# Substitutions in a nanobody against a rhodanese domain

The target is a rhodanese domain-containing protein from Cyanophyceae.

Target sequence: MISDLVAEVHDLKFRLEWGQPAFTIIDVRDRHTYNYNRITGAMQMPLDELVKRAKSALHPERQIYIYGDSDTQAGYAVQLLRAAGFMNATVLRGGIKAWKIVGGATEGVAA

Starting nanobody, numbered sequentially rather than by an antibody scheme: QVQLVESGGGLVQPGRSLRLSCAASGYDFSIFTHAWYRQAPGKQRELVASIFLESNINYADSVKGRFTISRDNGKNTVYLQMNSLKPEDTAVYYCNVGLKMYWGQGTQVTVSS

The predicted pose of the binder on its target:
């Protein structure tokens, strides 16, 4: 199970609707962008503090879905987390844009 | 399911060149960091070069100016062009993806007269 580096938004949405919600969604975009609009339940962890915050907040075996401003940013974040022991860190392909296309729930408001 | 297959190693004389290739499959090639490591007998495996996208390239000091890492996203292949080879470059060279997440089997490079 731990070998998947990338997940599709439709699969995550299906898991939320029909499966056990034992996972964490991390948004590595900046705070302003996160506050404006984010995937429901996503935790914000800026890339430059990602490993520190993840170690303080999450168990290493946690299933983690990561998105950012781009799949390359999310891919870099996954690599940092896996190097730090979070072996179930996975890129959410297409991020919040793809999530909205499949009708996924979002949070945030102009604050 | 992640596979990394190195090729291009061999025995060469000092001053000559070799080009290593690493064919990758089973993952989204373009969004992860790729690297070459090497391990000489009796030594720890060490980073030789890494590439993330086209803009984040790093080299060990011992190979700067002589080795060039590159990649071809269309072929899912990472390359290491090794010029001006020296006996101290003798090692098994390993392809790596994802900051040590996955490794190839290695290819031997021997620089000797």
């Amino acid at each position: 199970m731990i070998s998947d580096l990338v997940a599709e938004v439709h699969d995550l949405k299906f898991r939320l609707e029909w499966g056990q919600p034992a996972f964490t969604i991390i948004d590595v975009r900046d705070r302003h962008t996160y506050n404006y609009n984010r995937i429901t339940g996503a935790m914000q962890m800026p890339l430059d503090e990602l490993v520190k915050r993840a170690k303080s907040a999450l168990h290493p075996e946690r299933q983690i879905y990561i998105y950012g401003d781009s799949d390359t940013q999310a891919g870099y974040a996954v690599q940092l987390l896996r190097a730090a022991g979070f072996m179930n860190a996975t890129v959410l392909r297409g991020g919040i844009k793809a999530w909205k296309i499949v009708g996924g729930a979002t949070e945030g408001v102009a604050a | 399911q992640v596979q990394l297959v190195e090729s291009g190693g061999g025995l060469v004389q000092p001053g000559r060149s070799l080009r290593l290739s690493c064919a990758a499959s089973g993952y989204d090639f373009s969004i992860f960091t790729h690297a070459w490591y090497r391990q000489a007998p009796g030594k720890q495996r060490e980073l030789v070069a890494s590439i993330f996208l086209e803009s984040n390239i790093n080299y060990a000091d011992s190979v700067k100016g002589r080795f060039t890492i590159s990649r071809d996203n269309g072929k899912n292949t990472v390359y290491l062009q090794m010029n001006s080879l020296k006996p101290e470059d003798t090692a098994v060279y390993y392809c790596n993806v994802g900051l040590k997440m996955y490794w190839g089997q290695g290819t031997q490079v021997t620089v000797s007269s």

Every structure and outcome here is a computational prediction, and none has been confirmed by experiment.

## 1. I31N/M101Y

In the starting binder, Ile31 of CDR1 rests against target Asp71, Thr72 and Val91, and Met101 of CDR3 against target Leu5 and Arg82. With I31N/M101Y, predicted binding drops. The mutant cannot be placed reliably on the target, so contacts do not reveal which substitution is responsible.

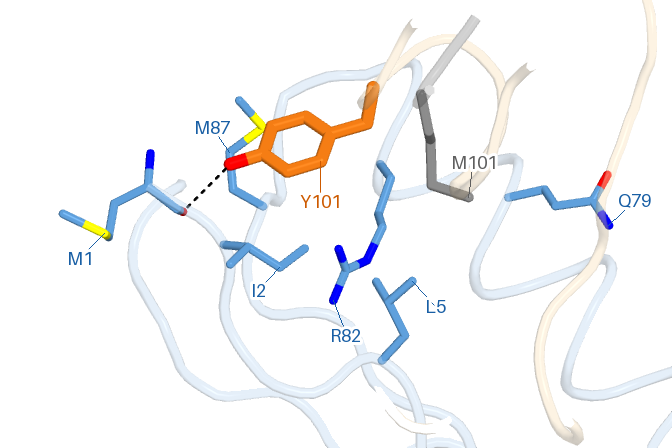
M101Y near target Ile2, Leu5 and Arg82, with the old side chain gray, the new one orange and target residues blue. These views use one predicted model apiece and draw its polar contacts as dashes; the text goes by what most predictions agree on, which may be fewer bonds.

## 2. F32Q/L99Y/Y102D

Binder Phe32 covers target Leu5, Val6, Gly75 and Gln79. In CDR3, Leu99 meets target Gln79, and Tyr102 grazes target Leu5 and Arg82. F32Q/L99Y/Y102D is predicted to be a worse binder. No dependable arrangement emerges, though putting a polar amide on a largely nonpolar patch is one plausible cost.

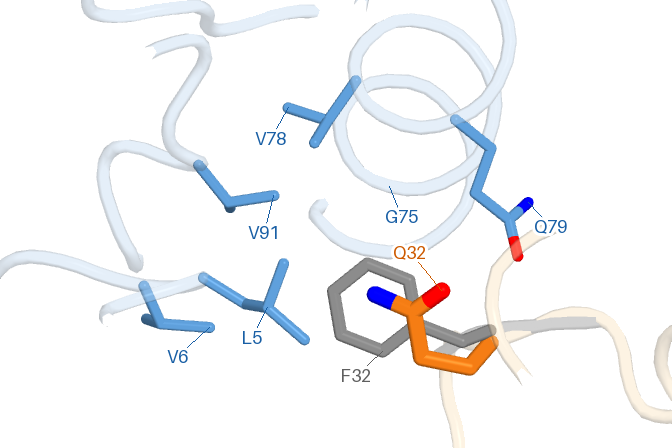
F32Q overlaid on the earlier pose, beside target Leu5, Val6, Gly75 and Gln79.

## 3. L53G

L53G removes a CDR2 side chain that leans on target Thr72. This form of the binder is predicted to grip more tightly and becomes the current lead. Gly53 makes no lasting contact, so contacts alone do not explain the gain. Glycine may relieve crowding or let the loop bend more easily.

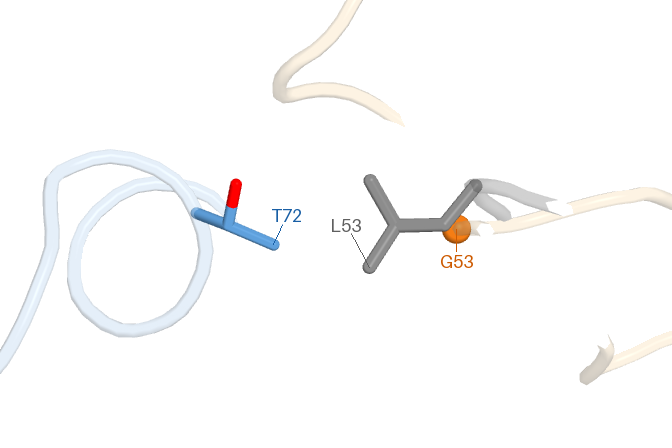
L53G beside target Thr72.

## 4. S30D/F32W/F52H

Binder Ser30 has no steady partner, Phe32 covers the patch around target Leu5 and Gly75, and Phe52 lies against target Thr72 and Tyr76. As a result of S30D/F32W/F52H, predicted affinity is gained, and all three substitutions join the current lead.

Trp32 spans target Ile2, Leu5, Gly75, Val78, Gln79 and Val91, bridging two helical segments. His52 keeps the old ring's partners and hydrogen-bonds to the backbone of target Thr72. Binder Asp30 bonds to that threonine through its own backbone, while Ile31 loses touch with it. Broader nonpolar coverage and added hydrogen bonds could both help, but their effects are not separated.

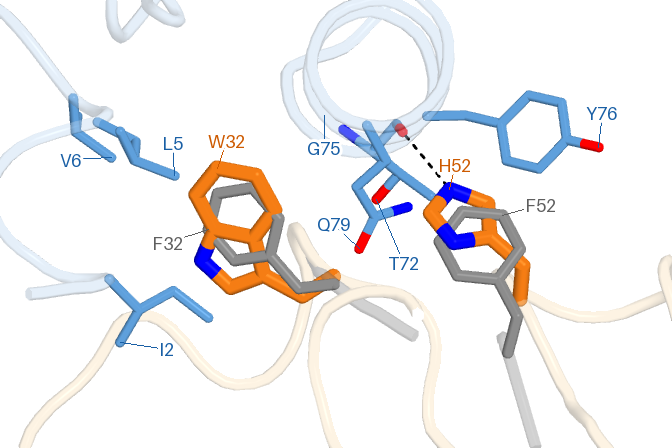
F32W/F52H among target Ile2, Leu5, Thr72, Tyr76 and Gln79.

## 5. L99W

L99W enlarges the CDR3 leucine that sits against target Gln79. The mutant's predicted grip loosens sharply, and its position on the target becomes uncertain. A rigid double ring is probably too bulky for this spot beside the helix.

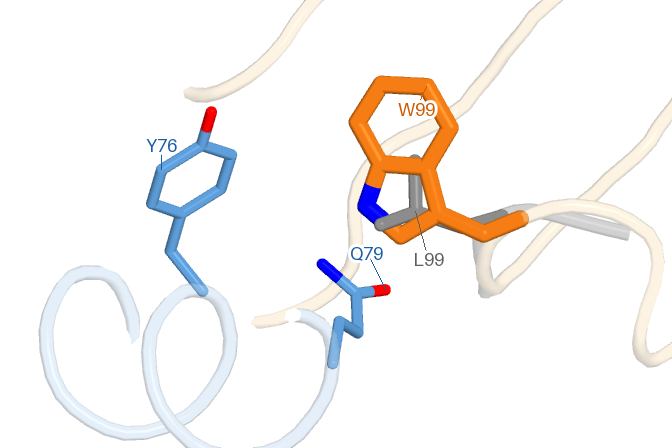
L99W overlaid on the earlier pose, near target Tyr76 and Gln79.

## 6. W32F/H52F/G53L

W32F/H52F/G53L restores starting residues in place of the binder's helix-bridging Trp32, the His52 bonded to target Thr72, and the Gly53 that skims it. Modelled binding drops steeply.

Phe32 misses target Ile2 and Val78, and Phe52, whose ring lacks a polar atom, keeps only target Tyr76. Leu53 regains target Thr72, but binder Asp30 loses its bond there, and binder Asp28 approaches the like-charged target Asp71. Any of these changes could contribute.

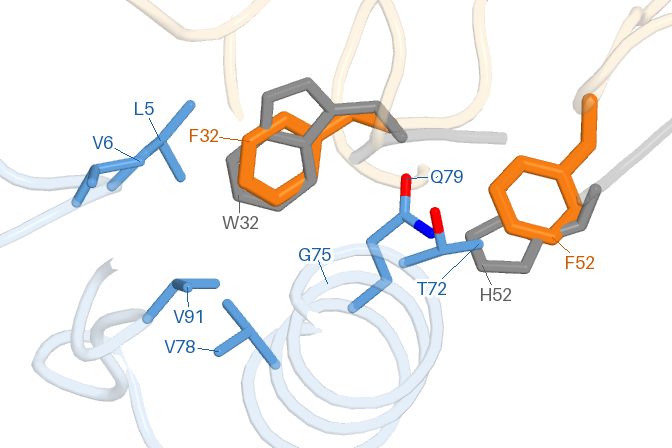
W32F/H52F with target Leu5, Thr72, Val78 and Gln79.

## 7. I31N

I31N replaces the CDR1 isoleucine lying against target Asp71. The prediction is a much worse binder, with no well-defined placement. Asparagine is similar in size but polar, so this single substitution suggests that the position needs nonpolar bulk, even next to a charged residue.

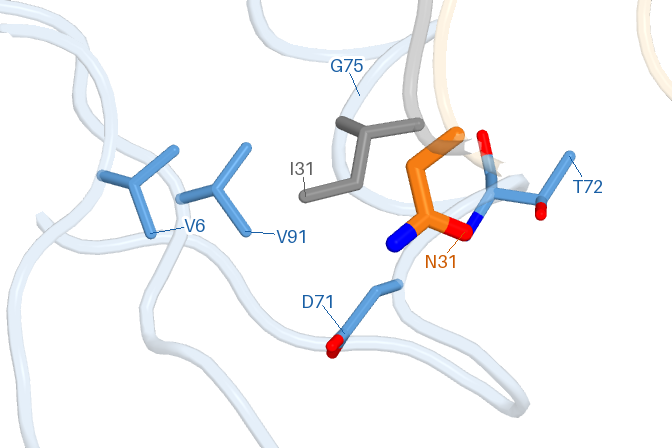
I31N overlaid on the earlier pose, near target Val6, Asp71 and Val91.

## 8. D30Y/I31Q/G98Y

Binder Asp30 bonds to target Thr72, Ile31 touches target Asp71, and Gly98 of CDR3 brushes target Ile2 and Gln79. With D30Y/I31Q/G98Y, much of the predicted affinity is lost. The complex is too uncertain to read, but glutamine may repeat the problem of a polar residue at 31, and either tyrosine could crowd the interface.

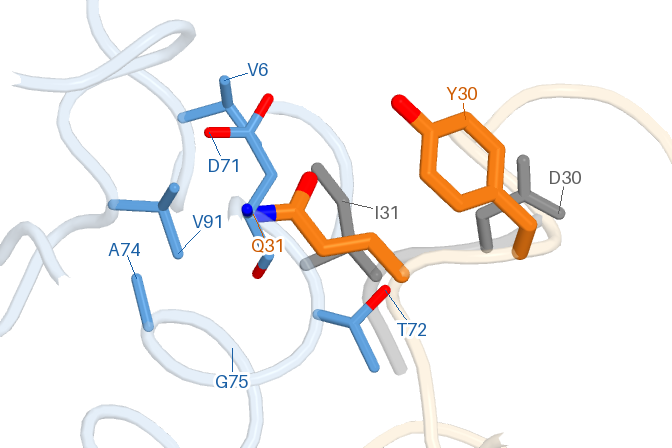
D30Y/I31Q overlaid on the earlier pose, near target Asp71, Thr72 and Val91.

## 9. D28E/G98S

D28E/G98S lengthens the CDR1 aspartate that forms a salt bridge with target Arg93 and adds a small side chain near target Ile2 and Gln79. The computed grip loosens greatly, leaving no trustworthy geometry. Although the charge is preserved, glutamate may misplace it, or serine may disturb a loop shape that depends on glycine.

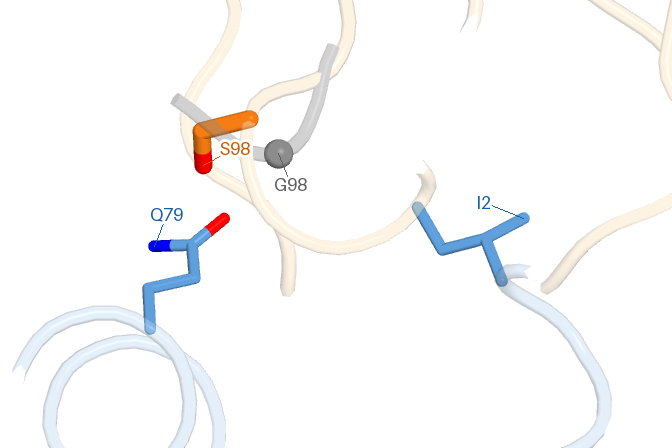
G98S overlaid on the earlier pose, with target Ile2 and Gln79.

## 10. Y27R/T33V/G98E

Binder Tyr27 rests on target Ile2, Thr33 hydrogen-bonds to target Gln79 through both backbone and side chain, and Gly98 lies near both partners. With Y27R/T33V/G98E, predicted binding falls heavily, and no clear fit is found. Valine lacks threonine's hydroxyl, and the other substitutions bring charges toward a nonpolar residue, so there are several possible causes.

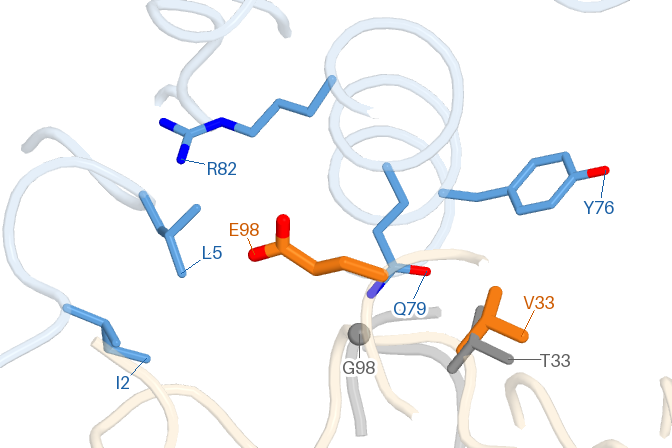
T33V/G98E with target Ile2, Leu5, Tyr76 and Gln79.

## 11. I31H/G98D

I31H/G98D changes the binder's isoleucine beside target Asp71 and its glycine near target Ile2 and Gln79. This mutant is expected to bind far worse, and its contacts cannot be assigned. Added polarity at 31 may again be costly, though the aspartate could matter as much.

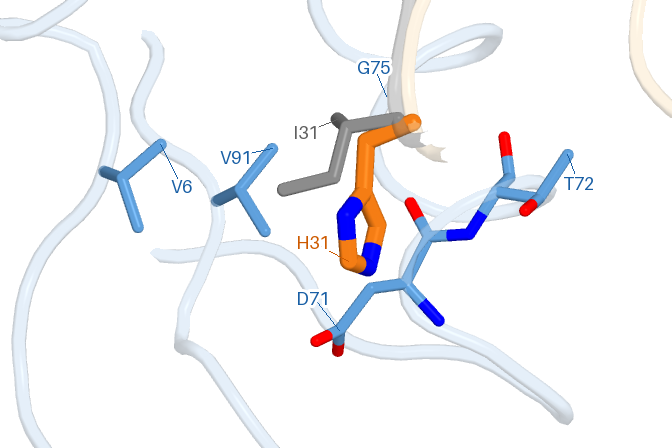
I31H overlaid on the earlier pose, near target Asp71, Thr72 and Val91.

## 12. H52N/N56S/G98K

Binder His52 engages target Thr72 and Tyr76, while Asn56 only skims that tyrosine and Gly98 skims target Ile2 and Gln79. H52N/N56S/G98K brings a large loss of computed affinity and an unsettled orientation. Removing the ring at 52 or forcing lysine into glycine's space could each account for it.

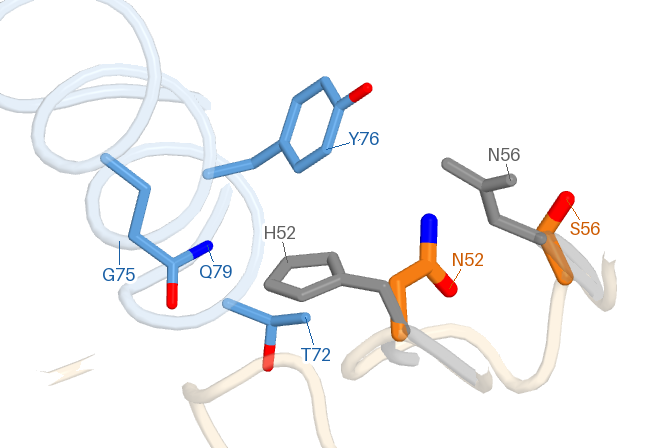
H52N/N56S overlaid on the earlier pose, beside target Thr72 and Tyr76.

## 13. D30E/H52T

D30E/H52T alters both binder residues that hydrogen-bond with target Thr72. The modelled grip slackens markedly. Glu30 hardly reaches that threonine, and Thr52 touches only target Tyr76. Binder Glu54 gains a hydrogen bond to target Ser70 and a contact with Thr72, which apparently do not compensate for the lost bonds.

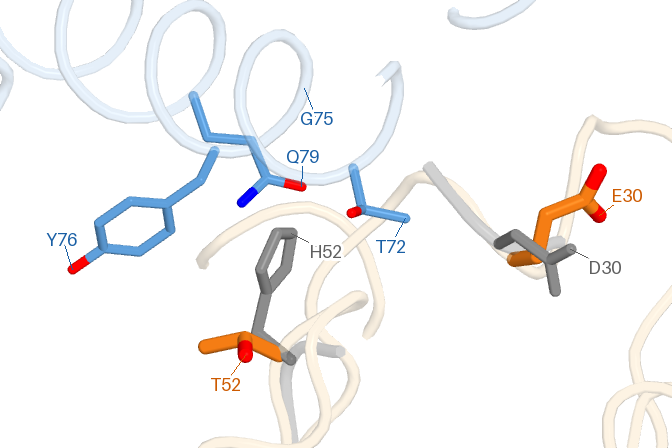
D30E/H52T near target Thr72, Gly75 and Tyr76.

## 14. L99M/K100E

In CDR3, Leu99 contacts target Gln79, while Lys100 has no consistent partner. With L99M/K100E, predicted binding rises strongly, and this mutant becomes the current lead.

Met99 reaches target Tyr76 as well as Gln79, although binder Trp32 lets go of target Val91. Flexible, unbranched methionine may follow the helix surface in a way that leucine and tryptophan cannot. Glu100 has no steady contact either, but its reversed charge could act at a distance, so neither substitution earns sole credit.

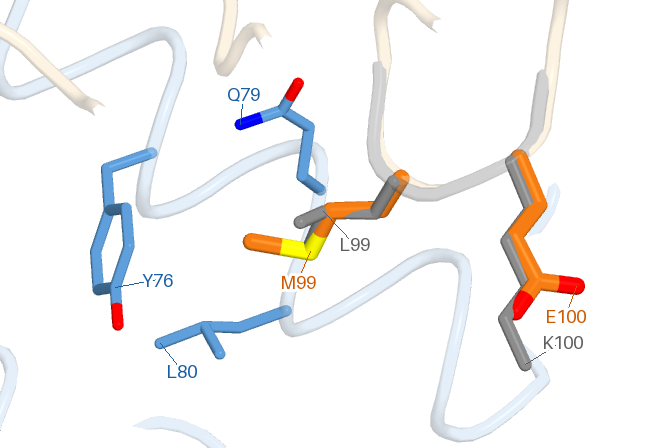
L99M/K100E with target Tyr76, Gln79 and Leu80.

## 15. D28T/W32F

Binder Asp28 pairs with target Arg93, and Trp32 covers target Ile2, Leu5, Gly75, Val78 and Gln79. D28T/W32F is predicted to be a far poorer binder.

Neutral Thr28 cannot form the salt bridge, and Phe32 trades target Ile2 and Val78 for Val6 and Val91. Binder Val97 and Met101 also lose target Ile2, and binder Asp30 loses its hydrogen bond. Extra contacts from binder Ile31 seem too little to offset this wider rearrangement.

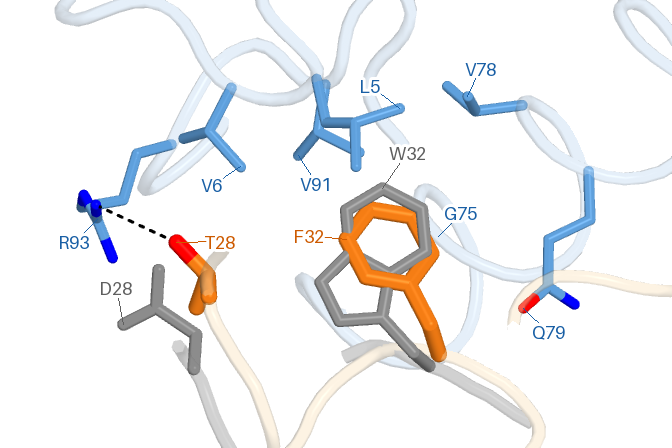
D28T/W32F with target Leu5, Val78, Val91 and Arg93.

## 16. D28T/W32F/G53L

D28T/W32F/G53L again replaces the binder's salt-bridging aspartate and its tryptophan, and also puts leucine at the glycine near target Thr72. Predicted affinity is far below that of the current lead, and this time the placement is unreliable. Restoring leucine evidently does not rescue the other two substitutions.

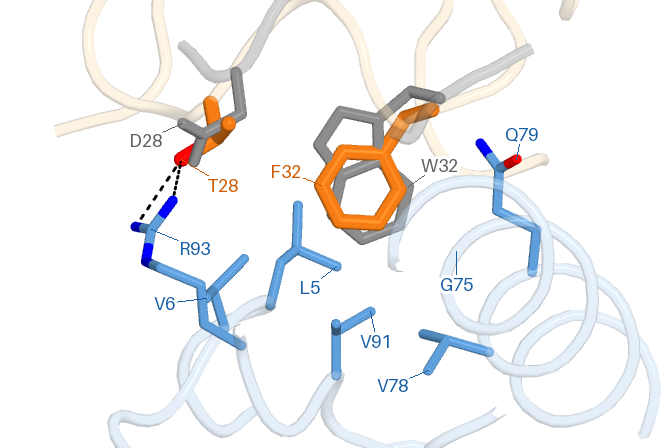
D28T/W32F in the triple mutant, with target Leu5, Gln79 and Arg93.

## 17. D28S/I31F/G53P

Binder Asp28 pairs with target Arg93, Ile31 meets target Asp71, and Gly53 lightly touches target Thr72. The predicted grip of D28S/I31F/G53P loosens.

Ser28 holds the arginine by a hydrogen bond, Phe31 spreads over target Val6, Asp71 and Val91, and Pro53 rests on the threonine. Binder Trp32 and Glu54 add contacts, but Met99 loses target Tyr76. That loss and the missing charge pair may outweigh the new packing: touching more residues need not improve a design.

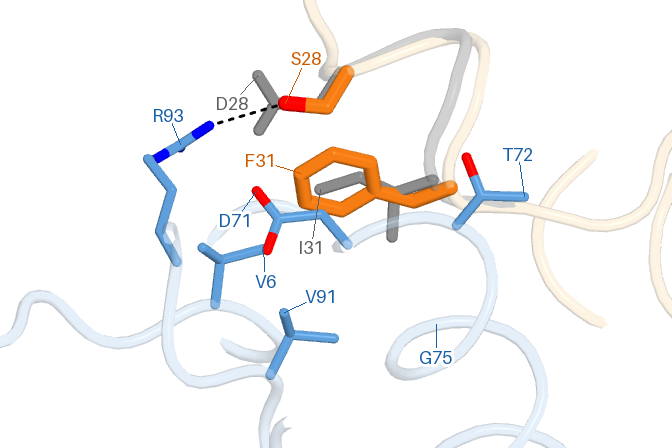
D28S/I31F with target Val6, Asp71, Val91 and Arg93.

## 18. W32Q

W32Q replaces the binder ring that stretches from target Ile2 and Leu5 to Gly75, Val78 and Gln79. Modelled binding drops sharply, with no settled arrangement. Glutamine can donate a hydrogen bond, as tryptophan can, so the missing feature is probably the broad nonpolar face.

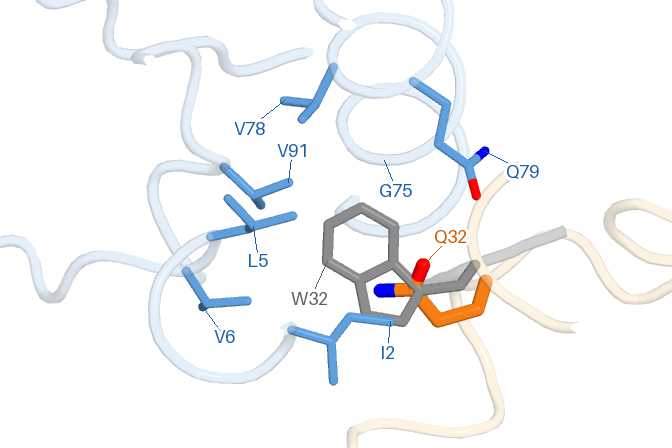
W32Q overlaid on the earlier pose, among target Ile2, Leu5, Val78 and Gln79.

## The final design and what the target favors

The best design is mutant 14, which carries S30D/F32W/F52H/L53G/L99M/K100E. Its interface is modelled with confidence, and it is predicted to bind far better than the start.

Final sequence: QVQLVESGGGLVQPGRSLRLSCAASGYDFDIWTHAWYRQAPGKQRELVASIHGESNINYADSVKGRFTISRDNGKNTVYLQMNSLKPEDTAVYYCNVGMEMYWGQGTQVTVSS

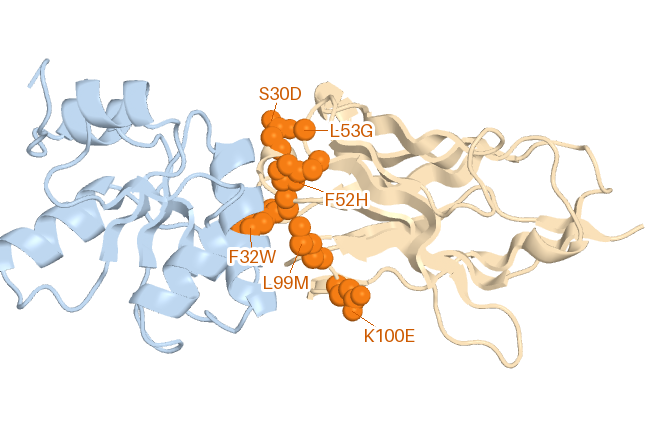
The final complex, with the target pale blue, the binder pale orange and side chains that differ from the start as orange spheres.

The predictions favor a nonpolar center, with binder Trp32 bridging the target's helices and a hydrophobic residue, preferably isoleucine, at 31. Binder Tyr27, Val97, Met101 and Tyr102 gather around target Ile2. They also favor well-placed polar partners: binder Asp28 for target Arg93, binder Asp30 and His52 for target Thr72, and binder Thr33 for target Gln79. Glycine suits binder position 53, and flexible Met99, tested together with Glu100, suits the surface at target Tyr76 and Gln79.

The clearest things to avoid in the binder are polar amides at 31 or 32 and tryptophan at 99. Every mutant that replaces Asp28 or Gly98 also fares worse in prediction, so keeping both is prudent, although neither is ever changed alone.